The target is a DUF305 domain-containing protein from Cyanophyceae.

Target sequence: MSMPDHAMTMNLGPKDDEFDLRFIDGMILHHQGAITMANSALQNSQRPEVKELAQNIIKAQESEISRMQTWRQTWYPQASADPIMYDAQMGHTMEMSSEMQSSMRMDGDLGKADDEFDLRFINGMIPHHDGALVMAKEALKNSDRPEIQQVSNDILRTQQAEIDLMNQWKKDWYGQ

Starting minibinder: MRSARVDEALRFYAREIDELIRNGTPPFIIVAYYLMFGWSNFGLDEDEARELRRELRRLIRER

The two are predicted to dock like this:
Amino acid sequence: MSMPDHAMTMNLGPKDDEFDLRFIDGMILHHQGAITMANSALQNSQRPEVKELAQNIIKAQESEISRMQTWRQTWYPQASADPIMYDAQMGHTMEMSSEMQSSMRMDGDLGKADDEFDLRFINGMIPHHDGALVMAKEALKNSDRPEIQQVSNDILRTQQAEIDLMNQWKKDWYGQ
Amino acid sequence: MRSARVDEALRFYAREIDELIRNGTPPFIIVAYYLMFGWSNFGLDEDEARELRRELRRLIRER
Repeated sequence: MSMPDHAMTMNLGPKDDEFDLRFIDGMILHHQGAITMANSALQNSQRPEVKELAQNIIKAQESEISRMQTWRQTWYPQASADPIMYDAQMGHTMEMSSEMQSSMRMDGDLGKADDEFDLRFINGMIPHHDGALVMAKEALKNSDRPEIQQVSNDILRTQQAEIDLMNQWKKDWYGQ
Repeated sequence: MRSARVDEALRFYAREIDELIRNGTPPFIIVAYYLMFGWSNFGLDEDEARELRRELRRLIRER
């Protein structure tokens, strides 16, 4: 179920002065996508277990977004409001186009409230979480800021536990 | 006429994409991972990358 490593479009680039800004900008967009999908689950899931997970995702990730926005303002007061990313082909930082921002969110329509909704949610949210784990691992390697290290460790622990839970539900409810 | 590098990349990624689709991965996840950033392994220039993106988008749409 994990995305292949070489498909890692979440490459945040090398350890440099802009690494933490690229992490913040990518992770905020990524979290916003998770919140959008979690809100869909609150509306469309009939399972209390899924609604509880969705509430926990929203709560944790809204808190993390707020903290990262504060860090962005504090550490990078000269940075443009436009999010940045690493262009691995050109070897430098660039501003994200609207299409790149949409891709970073990794969200989409999960469809109607039917018996398969929770399977679609699981199949979208697991690889979405995998992307966050990759970025968090890069941040542990490339950031010297305790705040970035702490949020990255929290993401690794919490989102891996959520992946494990969703995999168990996929097996238990859908035989997959 | 497609370059040999684009052909090689297309065959490689098409196999992975087919498996992801078979396993239920939503197209918006596949688009995010593959169409924006996922082909640096083949040394493509910008024109080749644009062509590969076009072909992969077509493949994902057809599934």

All structures and effects described here come from computational prediction, with nothing measured.

What does W39Y do in the binder's second helix, where Trp39 has no steady hold on the target? Predicted binding is stronger, and the mutation is kept. Tyr39 lies against the target's Met100, and the binder shifts so that its Ser40 hydrogen-bonds to the target backbone at Asn11, Tyr86 and Ala88. The smaller ring probably lets the helix settle more comfortably.

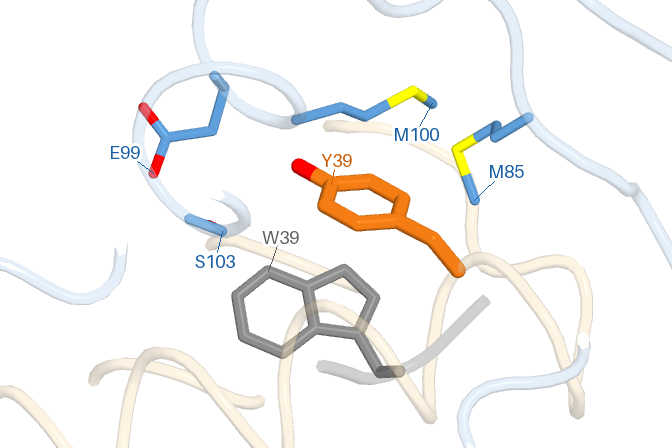
W39Y near the target's Met85, Glu99, Met100 and Ser103, with the old binder overlaid on the new pose (old side chain gray, new orange, target residues blue). In every panel, a dashed line is a polar contact in that particular model; the text follows the consensus of the predictions, so the two can differ.

How does the design respond to D45T, at a binder loop residue with no lasting target contact? Predicted binding is about the same, so the best design so far stands. Thr45 also stays clear of the target, which may be why losing the charge matters little.

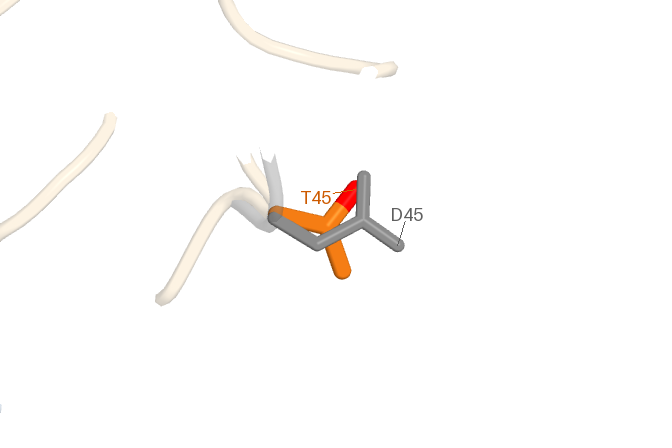
D45T, with no target residue close enough to draw.

What about R53L, where Arg53 in the binder's third helix forms a salt bridge with the target's Glu99? This variant is a far poorer predicted binder and is dropped. Leu53 only grazes Glu99, and the binder changes position. Leucine has neither arginine's reach nor its charge, so the missing ion pair is the likely cause.

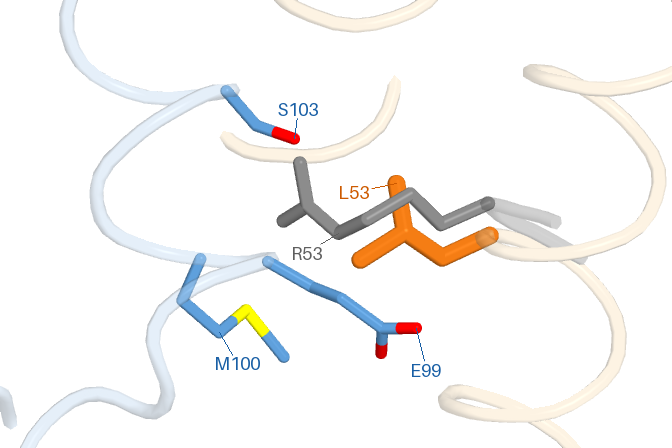
R53L near the target's Glu99, Met100 and Ser103, with the old binder overlaid on the new pose.

Does F12I matter, given that Phe12 in the binder's first helix has no consistent target partner in the best design so far? The prediction hardly moves, and Phe12 stays. Ile12 finds no partner either. Elsewhere, the hydrogen bond from the binder's Ser40 to the target's Asn11 disappears, suggesting that this bond is dispensable.

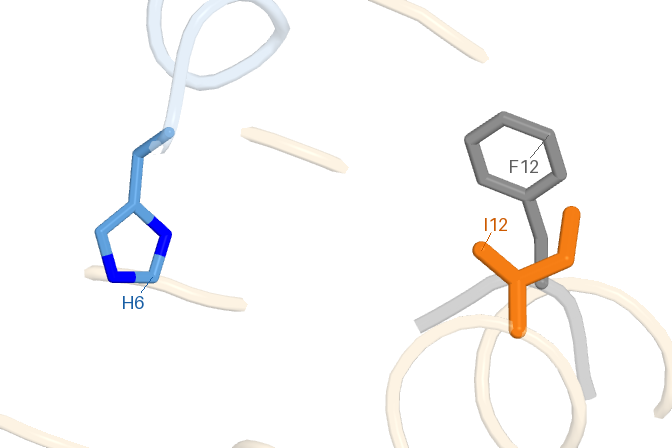
F12I near the target's His6.

What happens with E16Y+Y39F? The binder's Glu16 touches the target's His6 and Ala7, hydrogen-bonding to the Ala7 backbone, while Tyr39 rests on the target's Met100. Predicted binding is essentially unchanged, and neither mutation is adopted. Tyr16 meets the target's Pro4 instead, and Phe39 covers Glu99 and Met100. Both may be tolerated, or their effects may cancel.

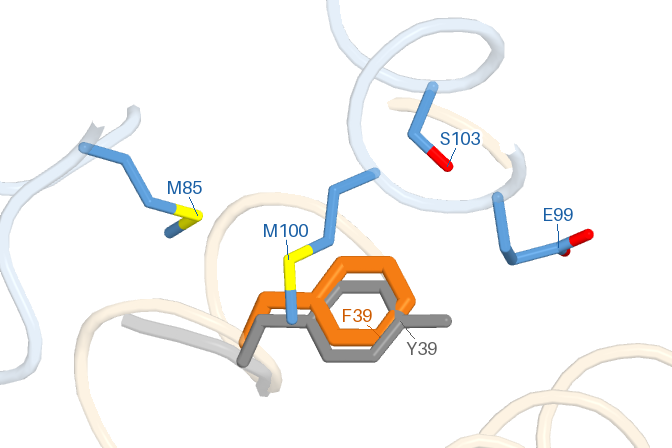
Y39F near the target's Met85, Glu99, Met100 and Ser103.

How does L20I fare, when Leu20 in the binder's first helix makes no steady contact with the target? By the model, the variant is much less likely to bind, and it is discarded. No reliable arrangement of the complex emerges, so contacts cannot explain the result. Isoleucine branches close to the backbone and might disturb the binder's own helical packing.

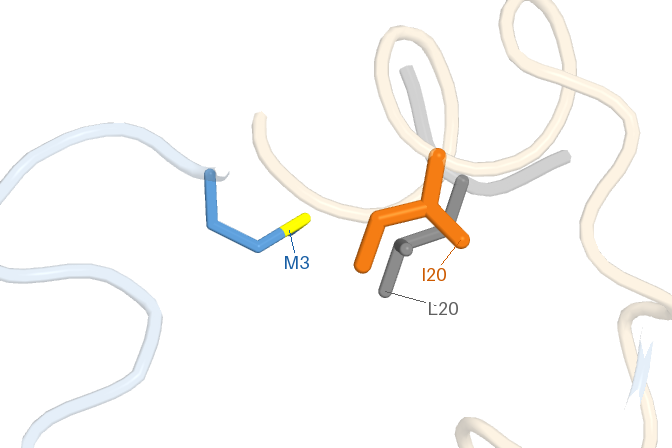
L20I near the target's Met3, with the variant overlaid on the earlier design's pose.

What comes of F37L, where the ring of the binder's Phe37 lies along the target's Met8, Thr9 and Met10? The result is a better predicted binder, which becomes the best design so far. Leu37 sits against Met10, and the binder's Tyr33 gives up its hydrogen bonds to the target backbone at Pro127 and Gly131. Lost contacts do not explain a gain, but a smaller hydrophobic side chain may fit this methionine-rich loop more easily.

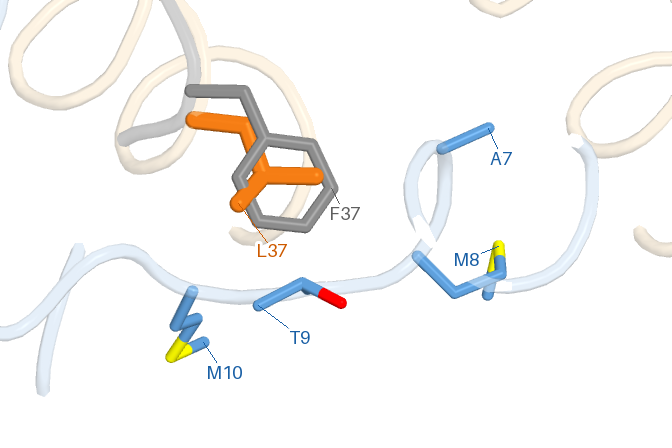
F37L near the target's Ala7, Met8, Thr9 and Met10.

What does the charge reversal E19K do, at a position in the binder's first helix with no regular target contact? Predicted binding is far weaker, so Glu19 remains. Lys19 makes no steady contact either, and the binder's Ser40 and Asn41 lose hydrogen bonds to the target's Asn11 and Gln89. These distant changes leave the size of the drop unexplained, though an altered charge balance within the binder could contribute.

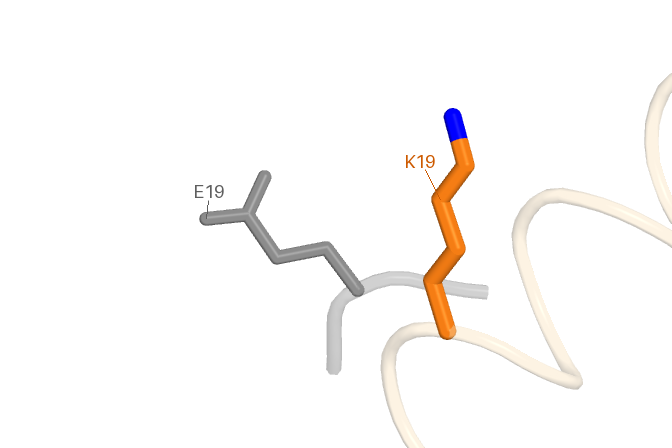
E19K, with no target residue close enough to draw.

And F28T, where Phe28 in the binder's second helix nestles among the target's Met37, Met106, Asp107, Gly108 and Leu110? The variant is about as likely to bind, by the model, and is not taken forward. Thr28 trades that packing for a hydrogen bond to the target's Asp109 backbone, while the binder's Leu20, Thr25 and Pro26 gain contacts with the target's Pro127, Asn123 and Arg120, respectively. These gains may offset the loss of the ring.

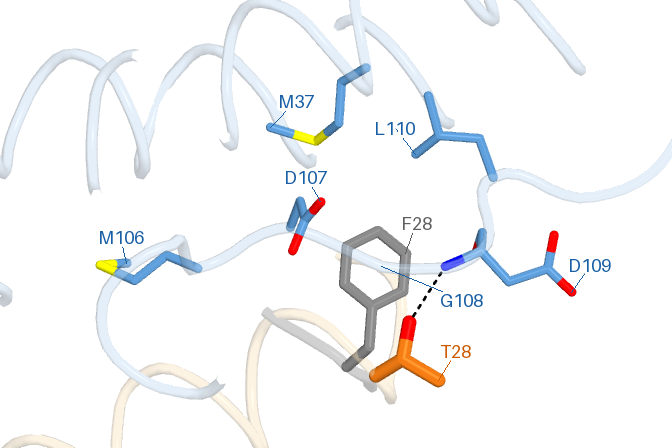
F28T near the target's Met37 and the stretch from Met106 to Leu110.

What follows from Y39I+E46K, with the binder's Tyr39 resting on the target's Met100 and its Glu46 hydrogen-bonded to the target's Ser97? Together they make a much poorer predicted binder, and both are rejected. Ile39 still reaches Met100, but Lys46 loses hold of Ser97. Removing the aromatic ring or replacing an acidic hydrogen-bond acceptor with a positive charge could each be costly, and this variant cannot separate them.

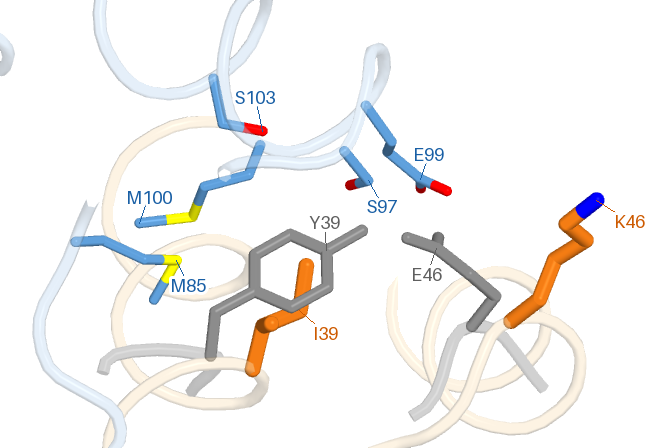
Y39I+E46K near the target's Met85, Ser97, Glu99, Met100 and Ser103.

How about P26L, in the loop before the binder's second helix, where Pro26 sits against the target's Asn123 and Gly124? Predicted binding is weaker, and the proline is retained. Leu26 keeps both contacts and adds the target's Arg120, so lost packing is not the explanation. Proline restricts the backbone, and its value may lie in holding this loop in shape.

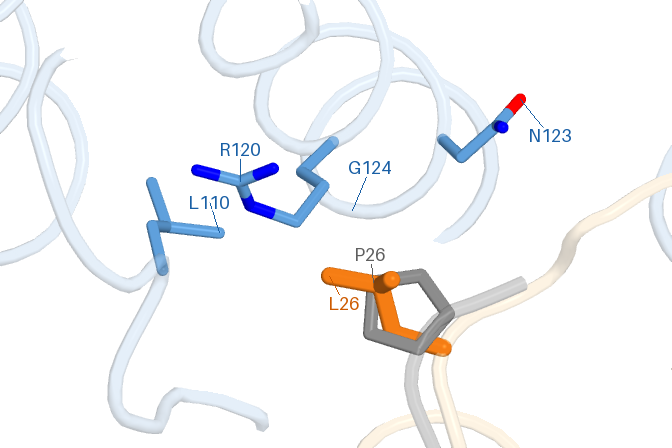
P26L near the target's Leu110, Arg120, Asn123 and Gly124.

What happens when Y33F+Y39F removes two hydroxyl groups from the binder? Tyr33 hydrogen-bonds to the target's Met8 backbone and touches Met10 and Met106, while Tyr39 lies on Met100. The model makes this variant far less likely to bind, and it is set aside. The binder shifts, with Phe33 against the target's Met3, Ala7, Thr9 and Met106, and Phe39 only brushing Gln89. Since Y39F appeared earlier in a neutral pair, suspicion falls on the hydroxyl of Tyr33, although Y33F is not isolated here.

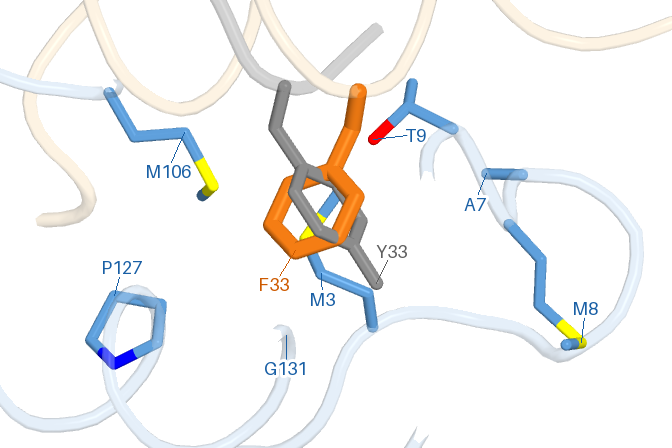
Y33F near the target's Met3, Ala7, Met8, Thr9 and Met106.

What does A32K do in the binder's second helix, where the small Ala32 touches the target's Ser103 and Met106? Predicted binding is stronger, and Lys32 joins the best design so far. It preserves both contacts, hydrogen-bonds to the target's Ser102 and the Asp107 backbone, and forms a salt bridge with Asp107. Lysine probably suits the site because its carbon chain can lie along the surface while its charged tip reaches polar partners beyond alanine's range.

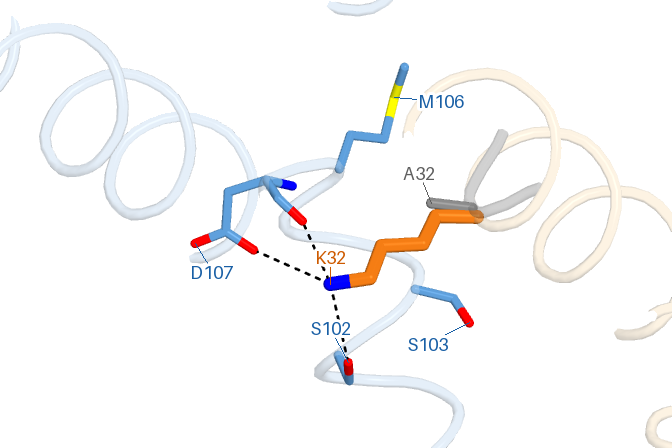
A32K near the target's Ser102, Ser103, Met106 and Asp107.

What is the effect of P26I+F42M, where the binder's Pro26 meets the target's Asn123 and Gly124 and its Phe42 just skims Gln89? Predicted binding becomes much weaker, so neither is kept. Ile26 touches the target's Arg120 instead, Met42 has no steady partner, and the binder's Phe28 comes away from the target's Met37, Met106 and Leu110. This fits a role for proline in shaping the loop, but F42M may share responsibility.

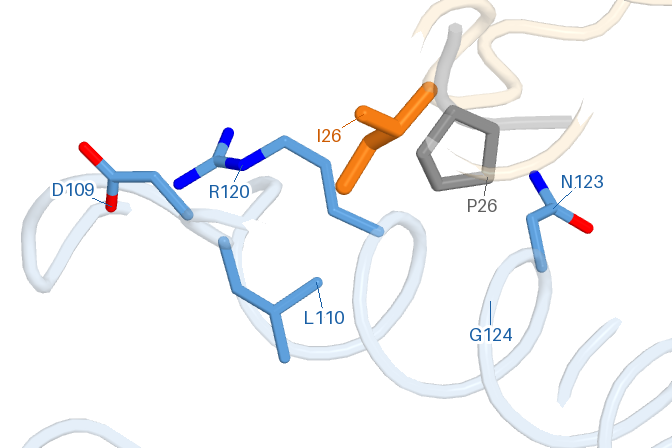
P26I near the target's Asp109, Leu110, Arg120, Asn123 and Gly124.

Does T25V make a difference in the same binder loop, where Thr25 lightly touches the target's Asn123 and Pro127? The variant is a comparable predicted binder, and Thr25 stays. Val25 rests against Pro127, but it is close to threonine in size and shape, and the added contact is probably too modest to matter.

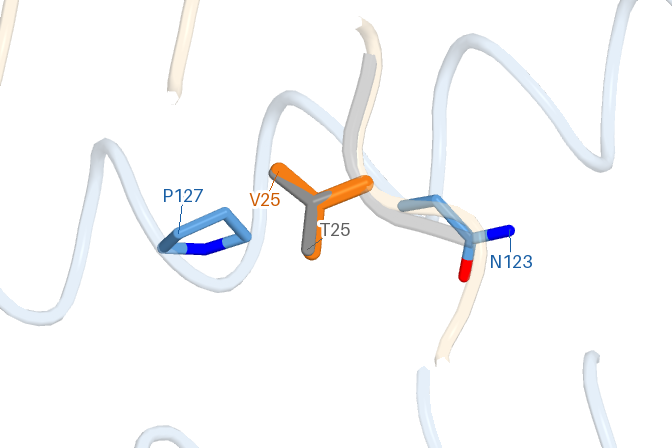
T25V near the target's Asn123 and Pro127.

How does S40L+E46D turn out? The binder's Ser40 hydrogen-bonds to the target backbone at Asn11, Tyr86 and Ala88, and its Glu46 to the target's Ser97. The variant is more likely to bind, by the model, and both mutations are carried forward. Leu40 exchanges those hydrogen bonds for packing against the target's Met10, Leu12 and Met85, while Asp46 holds on to Ser97 and also touches Glu99. Covering a hydrophobic patch is a plausible source of the gain, though neither mutation can be credited alone.

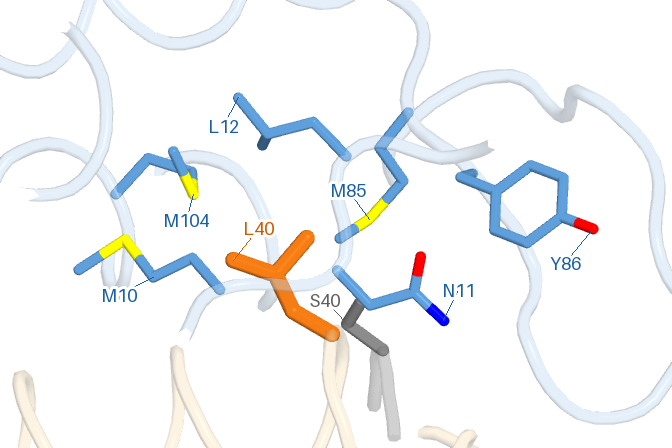
S40L near the target's Met10, Asn11, Leu12, Met85, Tyr86 and Met104.

What does Y39F do by itself, now that the binder's Tyr39 lies across the target's Glu99, Met100 and Ser103? Predicted binding holds level, and Tyr39 is left in place. Phe39 maintains all three contacts and adds the target's Met85. The ring therefore seems to matter more here than the hydroxyl.

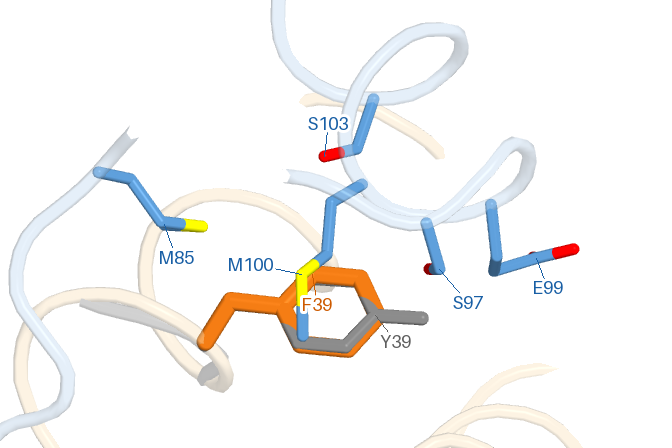
Y39F near the target's Met85, Ser97, Glu99, Met100 and Ser103.

The best design overall carries A32K+F37L+W39Y+S40L+E46D. It is a far better predicted binder than the starting design, and its interface is modelled with confidence.

Final sequence: MRSARVDEALRFYAREIDELIRNGTPPFIIVKYYLMLGYLNFGLDDDEARELRRELRRLIRER

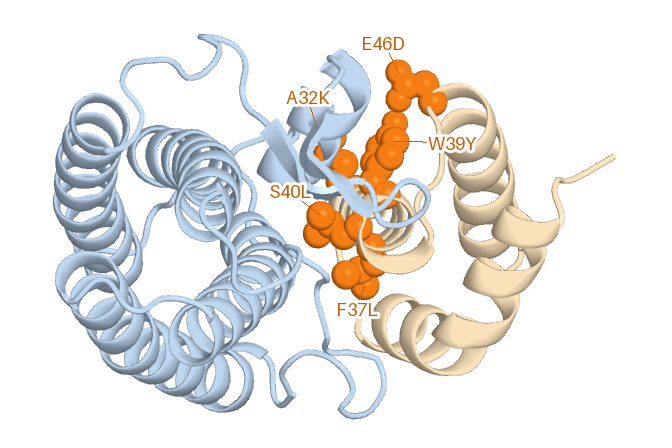
The final complex, with the target pale blue, the binder pale orange and the side chains that differ from the start as orange spheres.

The predictions favor a binder whose second helix lays hydrophobic side chains over the target's many methionines. The binder's Ile29, Tyr33 and Met36 gather around the target's Met106, while leucines at binder positions 37 and 40 cover the target's Met8, Met10, Leu12 and Met85. Size appears to matter: leucine is preferred to phenylalanine at 37, and a single aromatic ring to tryptophan at 39, beside the target's Met100. Binder position 28 is more forgiving, accepting either phenylalanine or threonine.

Around this core, the predictions favor matched polar partners: lysine at binder position 32 for the target's Asp107 and Ser102, arginine at 53 for Glu99, and probably an acidic residue at 46 for Ser97. They argue against replacing the binder's Pro26 or Arg53 with leucine and, less certainly, against removing the hydroxyl of Tyr33. They also warn against L20I and E19K, which sharply weaken predicted binding even though neither original residue has a steady contact with the target.